Target, an ArsR-family DNA-binding transcriptional regulator from Rhodobacterales (possibly one domain of it): MTTRIDTAPEDTETDAVFAALAHTSRRRMLDHVRDTPGITVGALAAKFDTSRITVLNHLSVLTDAGLILSEKDGRTRKLFLNAAPMHAIQRRWIDAYGAYWAEQTLTLKDLAEAAFYSSNKDQTS

Starting binder, a nanobody: QVQLQESGGGLVQAGGSLRLSCAASGRTFRFFDMGWFRQAPGKEREFVATIYSVGGDTYYTDSVKGRFTISRDNAKNTVYLQMNSLKPDDTAVYYCAARFETDSWRLGESDFEYWGQGTQVTVSS

Numbering is sequential along each chain shown, not an antibody scheme. Structures and binding effects here are all calculated; nothing has been measured.

The site combines two surfaces of the target. Its helices offer a greasy patch (Val41, Ile53, Leu56, Leu59) edged by polar and charged residues (Arg52, Asn57, Ser60, Asp64). Beside it, strands and a loop present Lys72, Gly74, Arg75, Thr76 and Arg77, a strongly positive stretch.

In the starting model, binder CDR1 covers the helices: Arg27 and Arg30 form salt bridges with target Asp64, while Thr28, Phe31 and Phe32 sit against the greasy patch. In CDR2, Tyr52, Val54 and Asp57 meet Arg75. In CDR3, Phe100 contacts Val41, Gly42, Arg52 and Leu56, Glu101 pairs with Arg77, and Glu113 pairs with Arg52. This design is the first baseline, and each mutant is compared with the baseline of its moment.

### Mutant 1: p.Asp103Trp

Asp103 is in CDR3, where its side chain hydrogen-bonds to the backbone of target Arg75. The mutation replaces a small acid with a large aromatic.

The change is predicted to be strongly damaging, so the baseline stays. The model no longer places the binder reliably, which leaves no new contacts to read. A likely reason is that bulky Trp is a poor replacement for a small polar residue here.

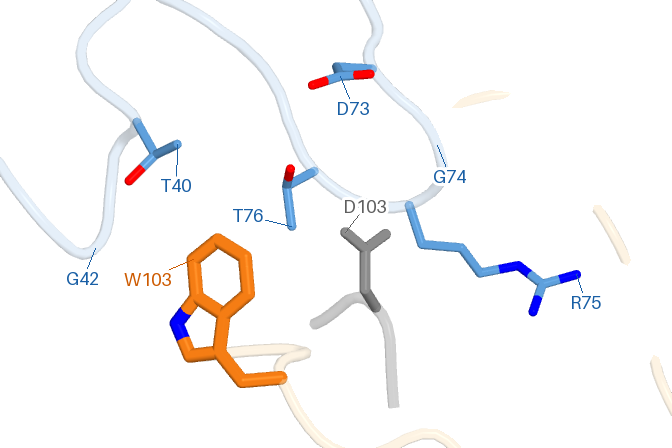
Close-up of p.Asp103Trp laid onto the earlier design's pose, with the old side chain gray, the new one orange and target residues including Gly74, Arg75 and Thr76 blue. The close-ups each come from a single predicted structure, whose polar contacts are dashed; the description keeps to bonds found in a majority of the models.

### Mutant 2: p.Phe31Tyr + p.Ser104Glu + p.Trp105Asp

Phe31, in CDR1, touches target Leu56 and Leu59. Ser104 and Trp105, in CDR3, have no steady target contact.

Together, the three mutations are predicted to be advantageous, and this mutant becomes the baseline. Tyr31 keeps both leucines and adds Val41 and Arg77. Asp105 forms a salt bridge with Arg75, while Glu104 only grazes it. Binder Tyr59 also gains a hydrogen bond and packing with Arg75, though Arg30 loses its packing against Ser60. Acidic residues plausibly suit this positive stretch, but the trial doesn't say which mutation matters most.

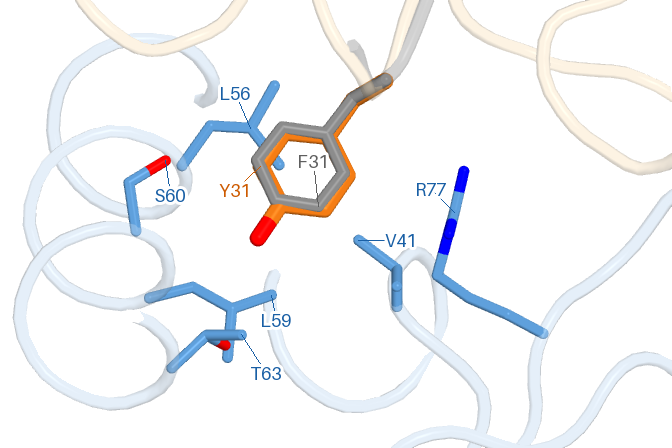
Close-up of p.Phe31Tyr near target Val41, Leu56, Leu59, Ser60, Thr63 and Arg77.

### Mutant 3: p.Tyr59Ile

Tyr59 sits in CDR2 and has just picked up a hydrogen bond and packing with target Arg75. Ile keeps some bulk but can't hydrogen-bond through its side chain.

Even so, the predicted effect is positive, and Ile59 joins the baseline. The new side chain has only marginal contact with Arg75. The contacts don't explain the gain; they show only that Tyr59's hydrogen bond isn't essential in the model.

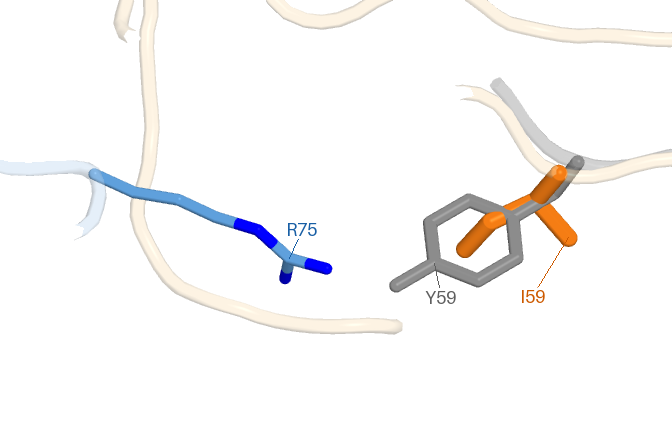
Close-up of p.Tyr59Ile beside target Arg75.

### Mutant 4: p.Arg30Leu + p.Tyr31Met

Both positions are in CDR1. Arg30 pairs with target Asp64 and makes a backbone hydrogen bond to Arg77. Tyr31 rests against Val41, Leu56, Leu59 and Arg77.

Predicted affinity decreases sharply, and the baseline is unchanged. There is no dependable pose, so the new contacts are unknown. Leu can't pair with Asp64 and Met lacks an aromatic ring; either loss could contribute, and the trial doesn't separate them.

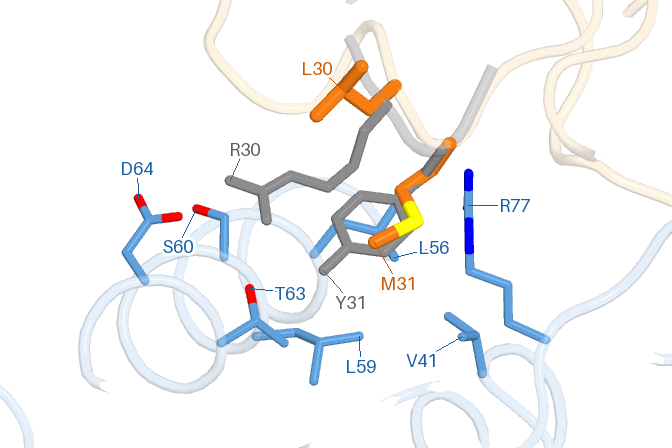
Close-up of p.Arg30Leu and p.Tyr31Met, with target residues including Leu56, Leu59, Asp64 and Arg77.

### Mutant 5: p.Phe100Ser

Phe100, in CDR3, contacts target Val41, Gly42, Arg52 and Leu56. This single mutation swaps a large aromatic for a small polar residue.

It is predicted to be strongly damaging, and Phe100 stays in the baseline. Again the model settles on no trustworthy pose. Ser is probably too small and too polar to replace Phe against this greasy surface.

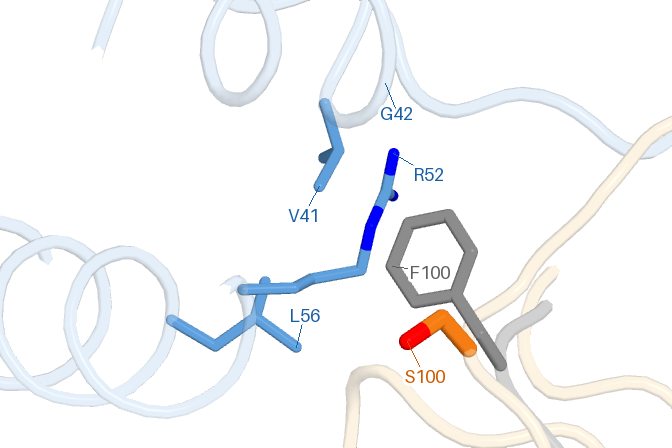
Close-up of p.Phe100Ser with target Val41, Gly42, Arg52 and Leu56.

### Mutant 6: p.Arg30Asn + p.Phe100Ile + p.Glu113Arg

Arg30 bridges to target Asp64 and uses its backbone to reach Arg77. Phe100 covers Val41, Gly42, Arg52 and Leu56. Glu113, also in CDR3, has a salt bridge with Arg52.

The combination is predicted to be tolerated, about level with the baseline, which isn't replaced. Asn30 keeps only the backbone bond to Arg77, Ile100 keeps Arg52 and Leu56, and Arg113 puts like charge near Arg52. Arg27 loses its backbone hydrogen bond to Ser60. In return, Glu101 touches Val41 and Thr76, and its side chain hydrogen-bonds to the backbone of Arg77. Those gains may offset the losses.

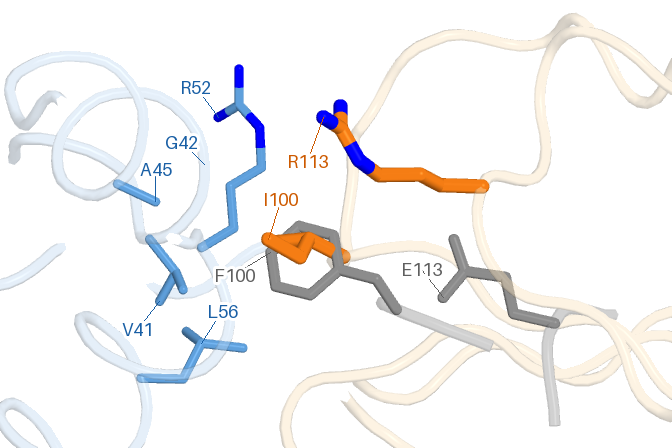
Close-up of p.Phe100Ile and p.Glu113Arg, with target Val41, Gly42, Ala45, Arg52 and Leu56.

### Mutant 7: p.Glu104Thr + p.Asp105Thr

In the baseline, Asp105 has a salt bridge with target Arg75, and Glu104 has a slight contact with the same residue. Both mutations remove a negative charge from CDR3.

The predicted effect is negative, and the two acids remain in the baseline. Neither Thr holds a steady contact. Asp57 now packs against Arg75 and the Asp103 side chain bonds to its backbone, but Tyr52 loses its hydrogen bond to Arg75, Tyr31 loses Val41, and Val54 loses Arg77. The lost charge opposite Arg75 is a likely cause.

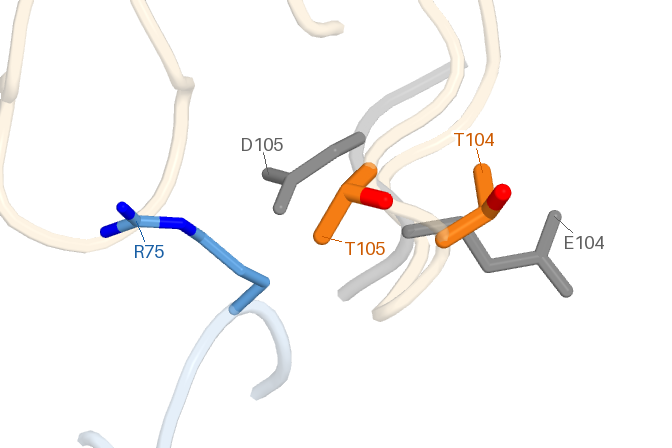
Close-up of p.Glu104Thr and p.Asp105Thr by target Arg75.

### Mutant 8: p.Phe100Ile + p.Asp105Trp

Phe100 contacts target Val41, Gly42, Arg52 and Leu56, and Asp105 pairs with Arg75. One mutation trims an aromatic; the other trades an acid for a large neutral ring.

Together they are predicted to be highly damaging, so the baseline holds. Ile100 retains Arg52 and Leu56, but Trp105 finds no steady partner. Tyr31 also loses Arg77. New contacts from Val2 to Ile53, from the Arg30 side chain to the backbone of Ser60, and from Glu101 to Val41 don't compensate. Losing the charge pair with Arg75 probably contributes, though the two mutations aren't separated.

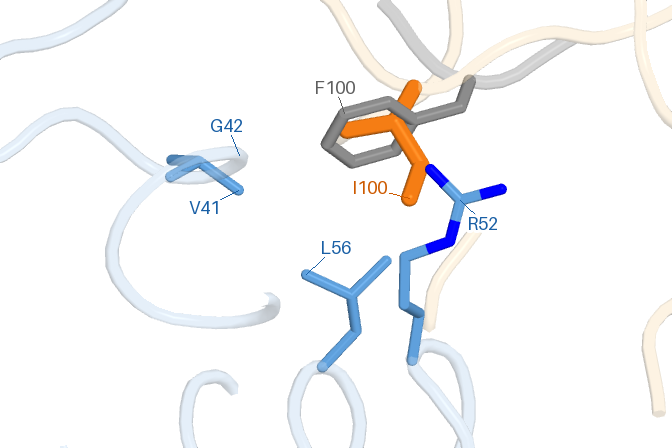
Close-up of p.Phe100Ile with target Val41, Gly42, Arg52 and Leu56.

### Mutant 9: p.Tyr31Phe + p.Asp57Ile

Tyr31 touches target Val41, Leu56, Leu59 and Arg77. Asp57, in CDR2, forms a salt bridge with Arg75.

Predicted affinity decreases, and neither mutation is kept. Phe31 holds the three greasy residues but loses Arg77, while Ile57 touches nothing steadily. Tyr52 loses its hydrogen bond to Arg75. Glu101 gains Thr76, and Thr102 (through its backbone) and Asp103 (through its side chain) gain hydrogen bonds to Arg75. Ile's inability to pair with Arg75 is a reasonable suspect.

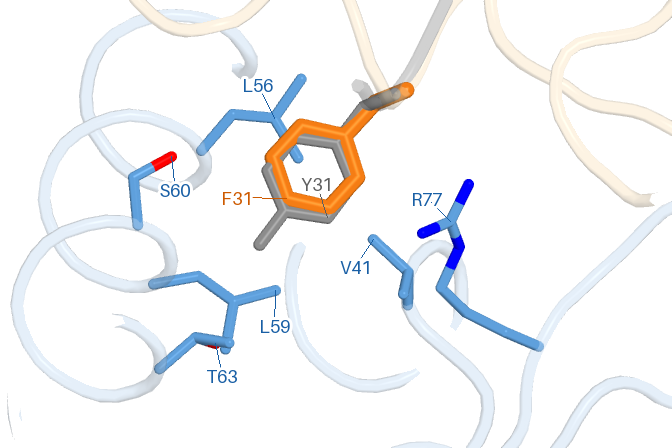
Close-up of p.Tyr31Phe among target residues including Val41, Leu56, Leu59 and Arg77.

### Mutant 10: p.Asp57Ala

This mutation tests position 57 alone. Asp57 has its salt bridge with target Arg75; Ala is small and uncharged.

It is predicted to be damaging, and the baseline keeps Asp57. Ala57 has no steady contact. The Asp103 side chain gains a hydrogen bond to the backbone of Arg75, without making up the difference. With nothing else mutated, the drop can be assigned to position 57, and the missing negative charge is the likely reason.

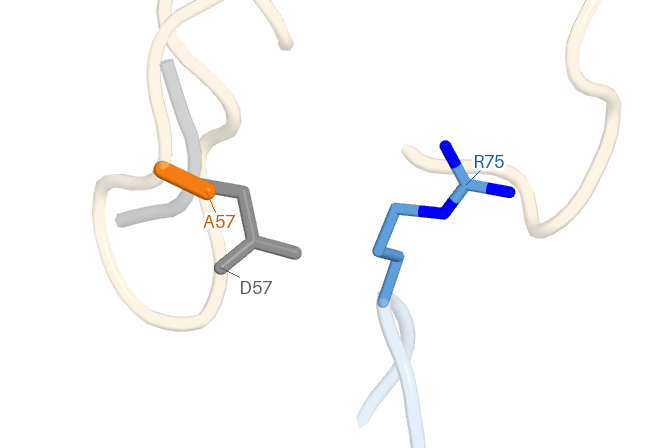
Close-up of p.Asp57Ala near target Arg75.

### Mutant 11: p.Phe32Arg + p.Asp57Arg

Phe32, in CDR1, lies against target Ile53 and Leu56. Asp57 pairs with Arg75. Both become large and positive.

The pair is predicted to be severely damaging, and the baseline is untouched. The model gives no pose worth interpreting. Arg57 would bring like charge toward Arg75, and Arg32 would bring charge to a greasy patch; either could be responsible.

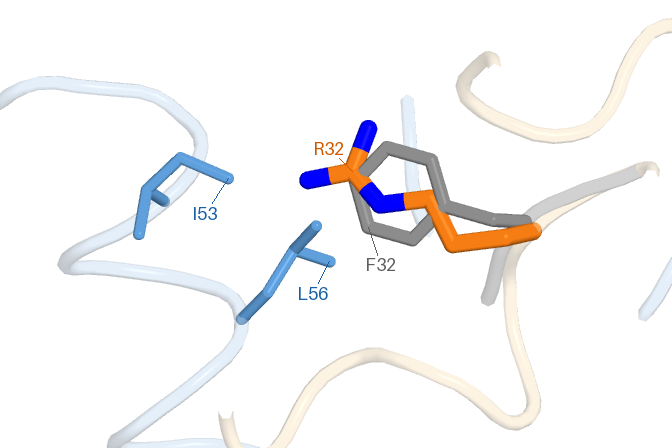
Close-up of p.Phe32Arg laid onto the earlier design's pose, with target Ile53 and Leu56.

### Mutant 12: p.Tyr31Phe + p.Phe32Leu + p.Tyr52Phe

Tyr31 contacts target Val41, Leu56, Leu59 and Arg77; Phe32 contacts Ile53 and Leu56. Tyr52, in CDR2, both packs against and hydrogen-bonds to Arg75.

The trio is predicted to be damaging, and the baseline carries on unchanged. Phe31 loses Val41, Leu32 has no steady contact, and Phe52 keeps only the packing. Asp57 loses its salt bridge, and Phe100 trades Val41 and Gly42 for Ile53. Weaker polar contact with Arg75 may explain part of the drop, but no single mutation can be blamed.

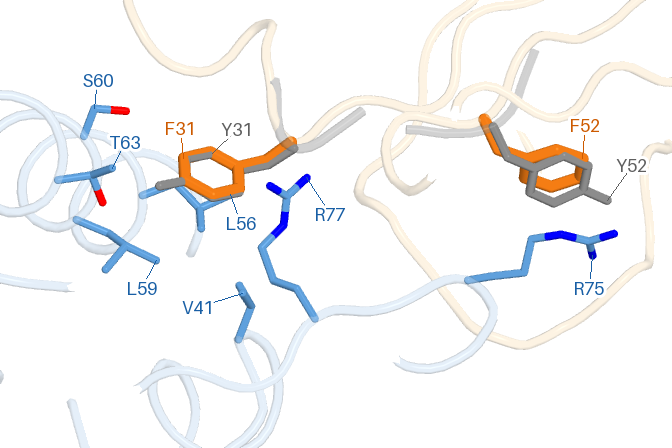
Close-up of p.Tyr31Phe and p.Tyr52Phe, with target residues including Leu56, Leu59, Arg75 and Arg77.

### Mutant 13: p.Tyr31Lys + p.Phe100Leu

Tyr31 spans target Val41, Leu56, Leu59 and Arg77, while Phe100 meets Val41, Gly42, Arg52 and Leu56. Both mutations remove an aromatic ring, and the first adds positive charge.

The predicted effect is strongly negative, and the baseline remains. No reliable pose emerges. Lys31 would sit poorly beside greasy residues and Arg77, which is a plausible cause, but the contribution of Leu100 is unknown.

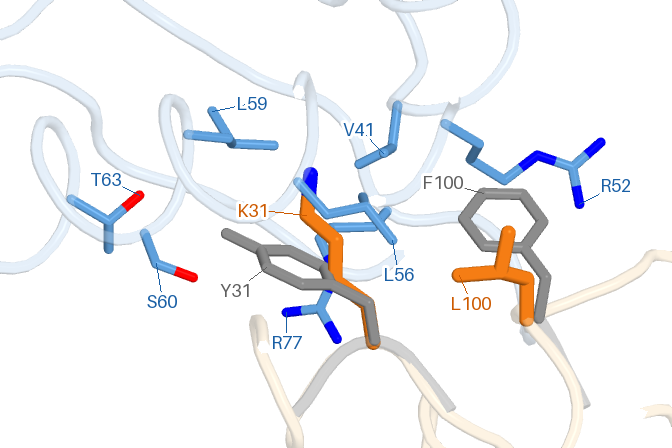
Close-up of p.Tyr31Lys and p.Phe100Leu laid onto the earlier design's pose, with target residues including Val41, Arg52, Leu56 and Arg77.

### Mutant 14: p.Val54Ile + p.Phe100Ala

Val54, in CDR2, touches target Lys72, Arg75, Thr76 and Arg77. Phe100 has its usual Val41, Gly42, Arg52 and Leu56.

This pair is predicted to be heavily damaging and is dropped. Ile54 keeps every contact of Val54, whereas Ala100 keeps only Arg52. Tyr31 swaps Val41 for Ser60, Arg27 bonds to Ser60 through its side chain instead of its backbone, and the Glu101 backbone bonds to Arg52. Ala is probably too small at position 100, although the mutations were made together.

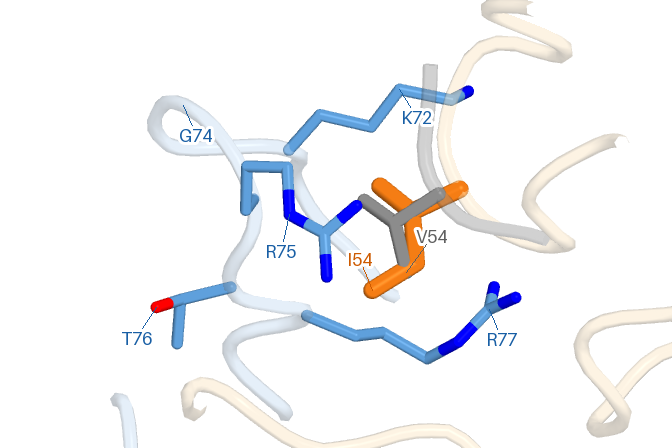
Close-up of p.Val54Ile with target Lys72, Gly74, Arg75, Thr76 and Arg77.

### Mutant 15: p.Arg30Tyr + p.Tyr52Glu + p.Asp103Asn

Arg30 pairs with target Asp64 and makes a backbone bond to Arg77. Tyr52 packs against and hydrogen-bonds to Arg75, and Asp103 reaches Arg75 through its backbone.

Predicted affinity decreases, so the baseline stands. Tyr30 packs against Arg77 but loses Asp64. Glu52 gains a salt bridge with Arg75, and Asn103 adds a side-chain bond to that residue's backbone. Elsewhere, Thr28 trades Asn57 for Ile53, Arg27 loses its backbone bond to Ser60, Tyr31 loses Arg77, and Glu101 gains Thr76 and the backbone of Arg77. With gains and losses this mixed, the contacts don't explain the result.

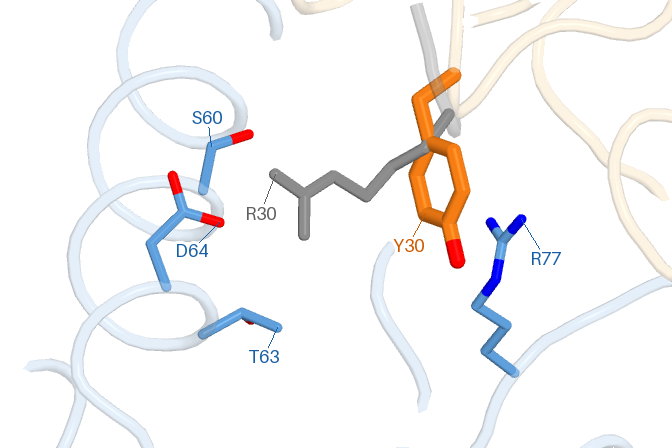
Close-up of p.Arg30Tyr with target Ser60, Thr63, Asp64 and Arg77.

### Mutant 16: p.Tyr31Ile + p.Asp105Glu

Tyr31 contacts target Val41, Leu56, Leu59 and Arg77; Asp105 has its salt bridge with Arg75. Ile is greasy but not aromatic, and Glu keeps the charge on a longer side chain.

The two are predicted to be very damaging together, and the baseline keeps Tyr31 and Asp105. The binder's placement is too uncertain to list contacts. Loss of the aromatic ring is one possible reason, but the longer acid can't be ruled out.

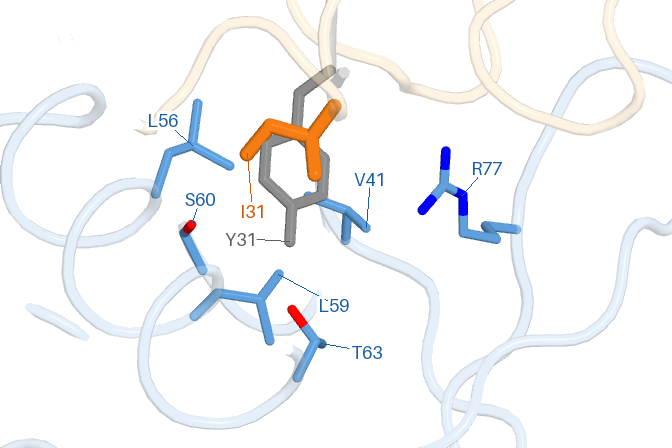
Close-up of p.Tyr31Ile near target residues including Val41, Leu56, Leu59 and Arg77.

### Mutant 17: p.Thr28Ile + p.Asp103Ser

Thr28, in CDR1, touches target Leu56 and Asn57. Asp103 makes a backbone hydrogen bond to Arg75.

The pair is predicted to be advantageous and becomes the baseline. Ile28 keeps its contacts and adds Ile53, while Ser103 preserves the backbone bond. Tyr31 trades Val41 for Ser60, and Phe100 gains Ile53 as Phe32 loses Ile53 and Leu56. A greasier residue at 28 plausibly suits this patch, though the share due to Ser103 is unknown.

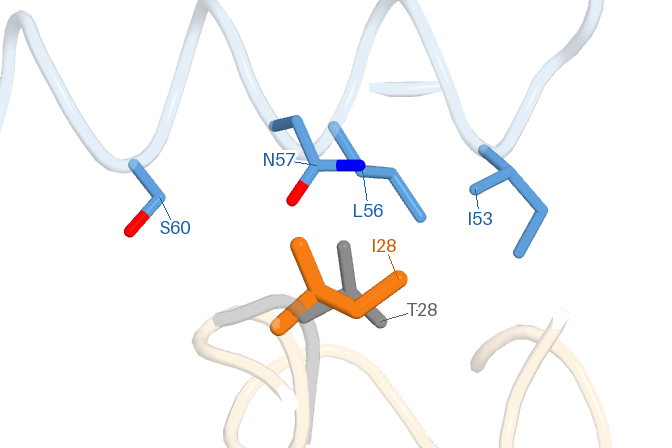
Close-up of p.Thr28Ile with target Ile53, Leu56, Asn57 and Ser60.

### The resulting design

The last mutant is the overall best, with a large predicted improvement over the start. It carries Ile28, Tyr31, Ile59, Ser103, Glu104 and Asp105.

Final binder: QVQLQESGGGLVQAGGSLRLSCAASGRIFRYFDMGWFRQAPGKEREFVATIYSVGGDTIYTDSVKGRFTISRDNAKNTVYLQMNSLKPDDTAVYYCAARFETSEDRLGESDFEYWGQGTQVTVSS

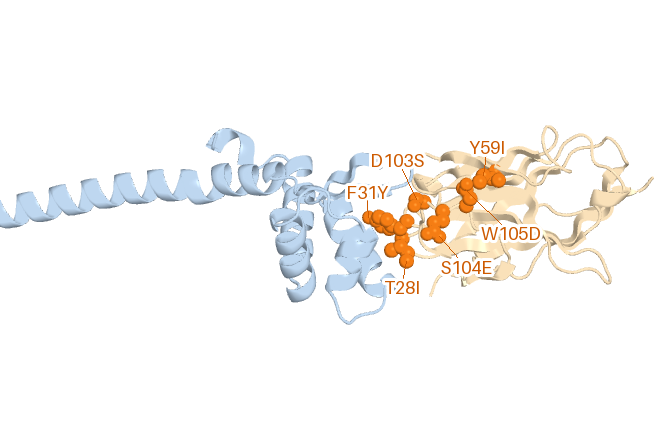
The whole final complex, with the target pale blue, the binder pale orange and the side chains that differ from the start as orange spheres.

### What this target wants from a binder

The predictions favor negative charge facing Arg75. Asp57 has the clearest support, since Ala alone is damaging there. Asp105 also looks valuable: losing its charge accompanies a drop each time, though always alongside another mutation. Glu101 pairs with Arg77 but was never mutated.

Against the helices, the predictions favor a large greasy side chain at 100. Ser alone is strongly damaging, and Ala fails in a pair; Ile is tolerated in one combination but not another. Tyr looks best at 31, where Met, Lys and Ile all appear in strongly damaging pairs, and Phe in milder losses. Ile at 28 is promising.

Some positions seem more forgiving. Ile59 helps on its own despite losing contacts, and Ser103 fits within an advantageous pair, while Trp103 is strongly damaging. Arg30 pairs with Asp64, yet Asn is tolerated there in combination, so its importance is unsettled.

Avoid placing positive charge near Arg75 and Arg77 or against the greasy patch, and avoid shrinking residue 100.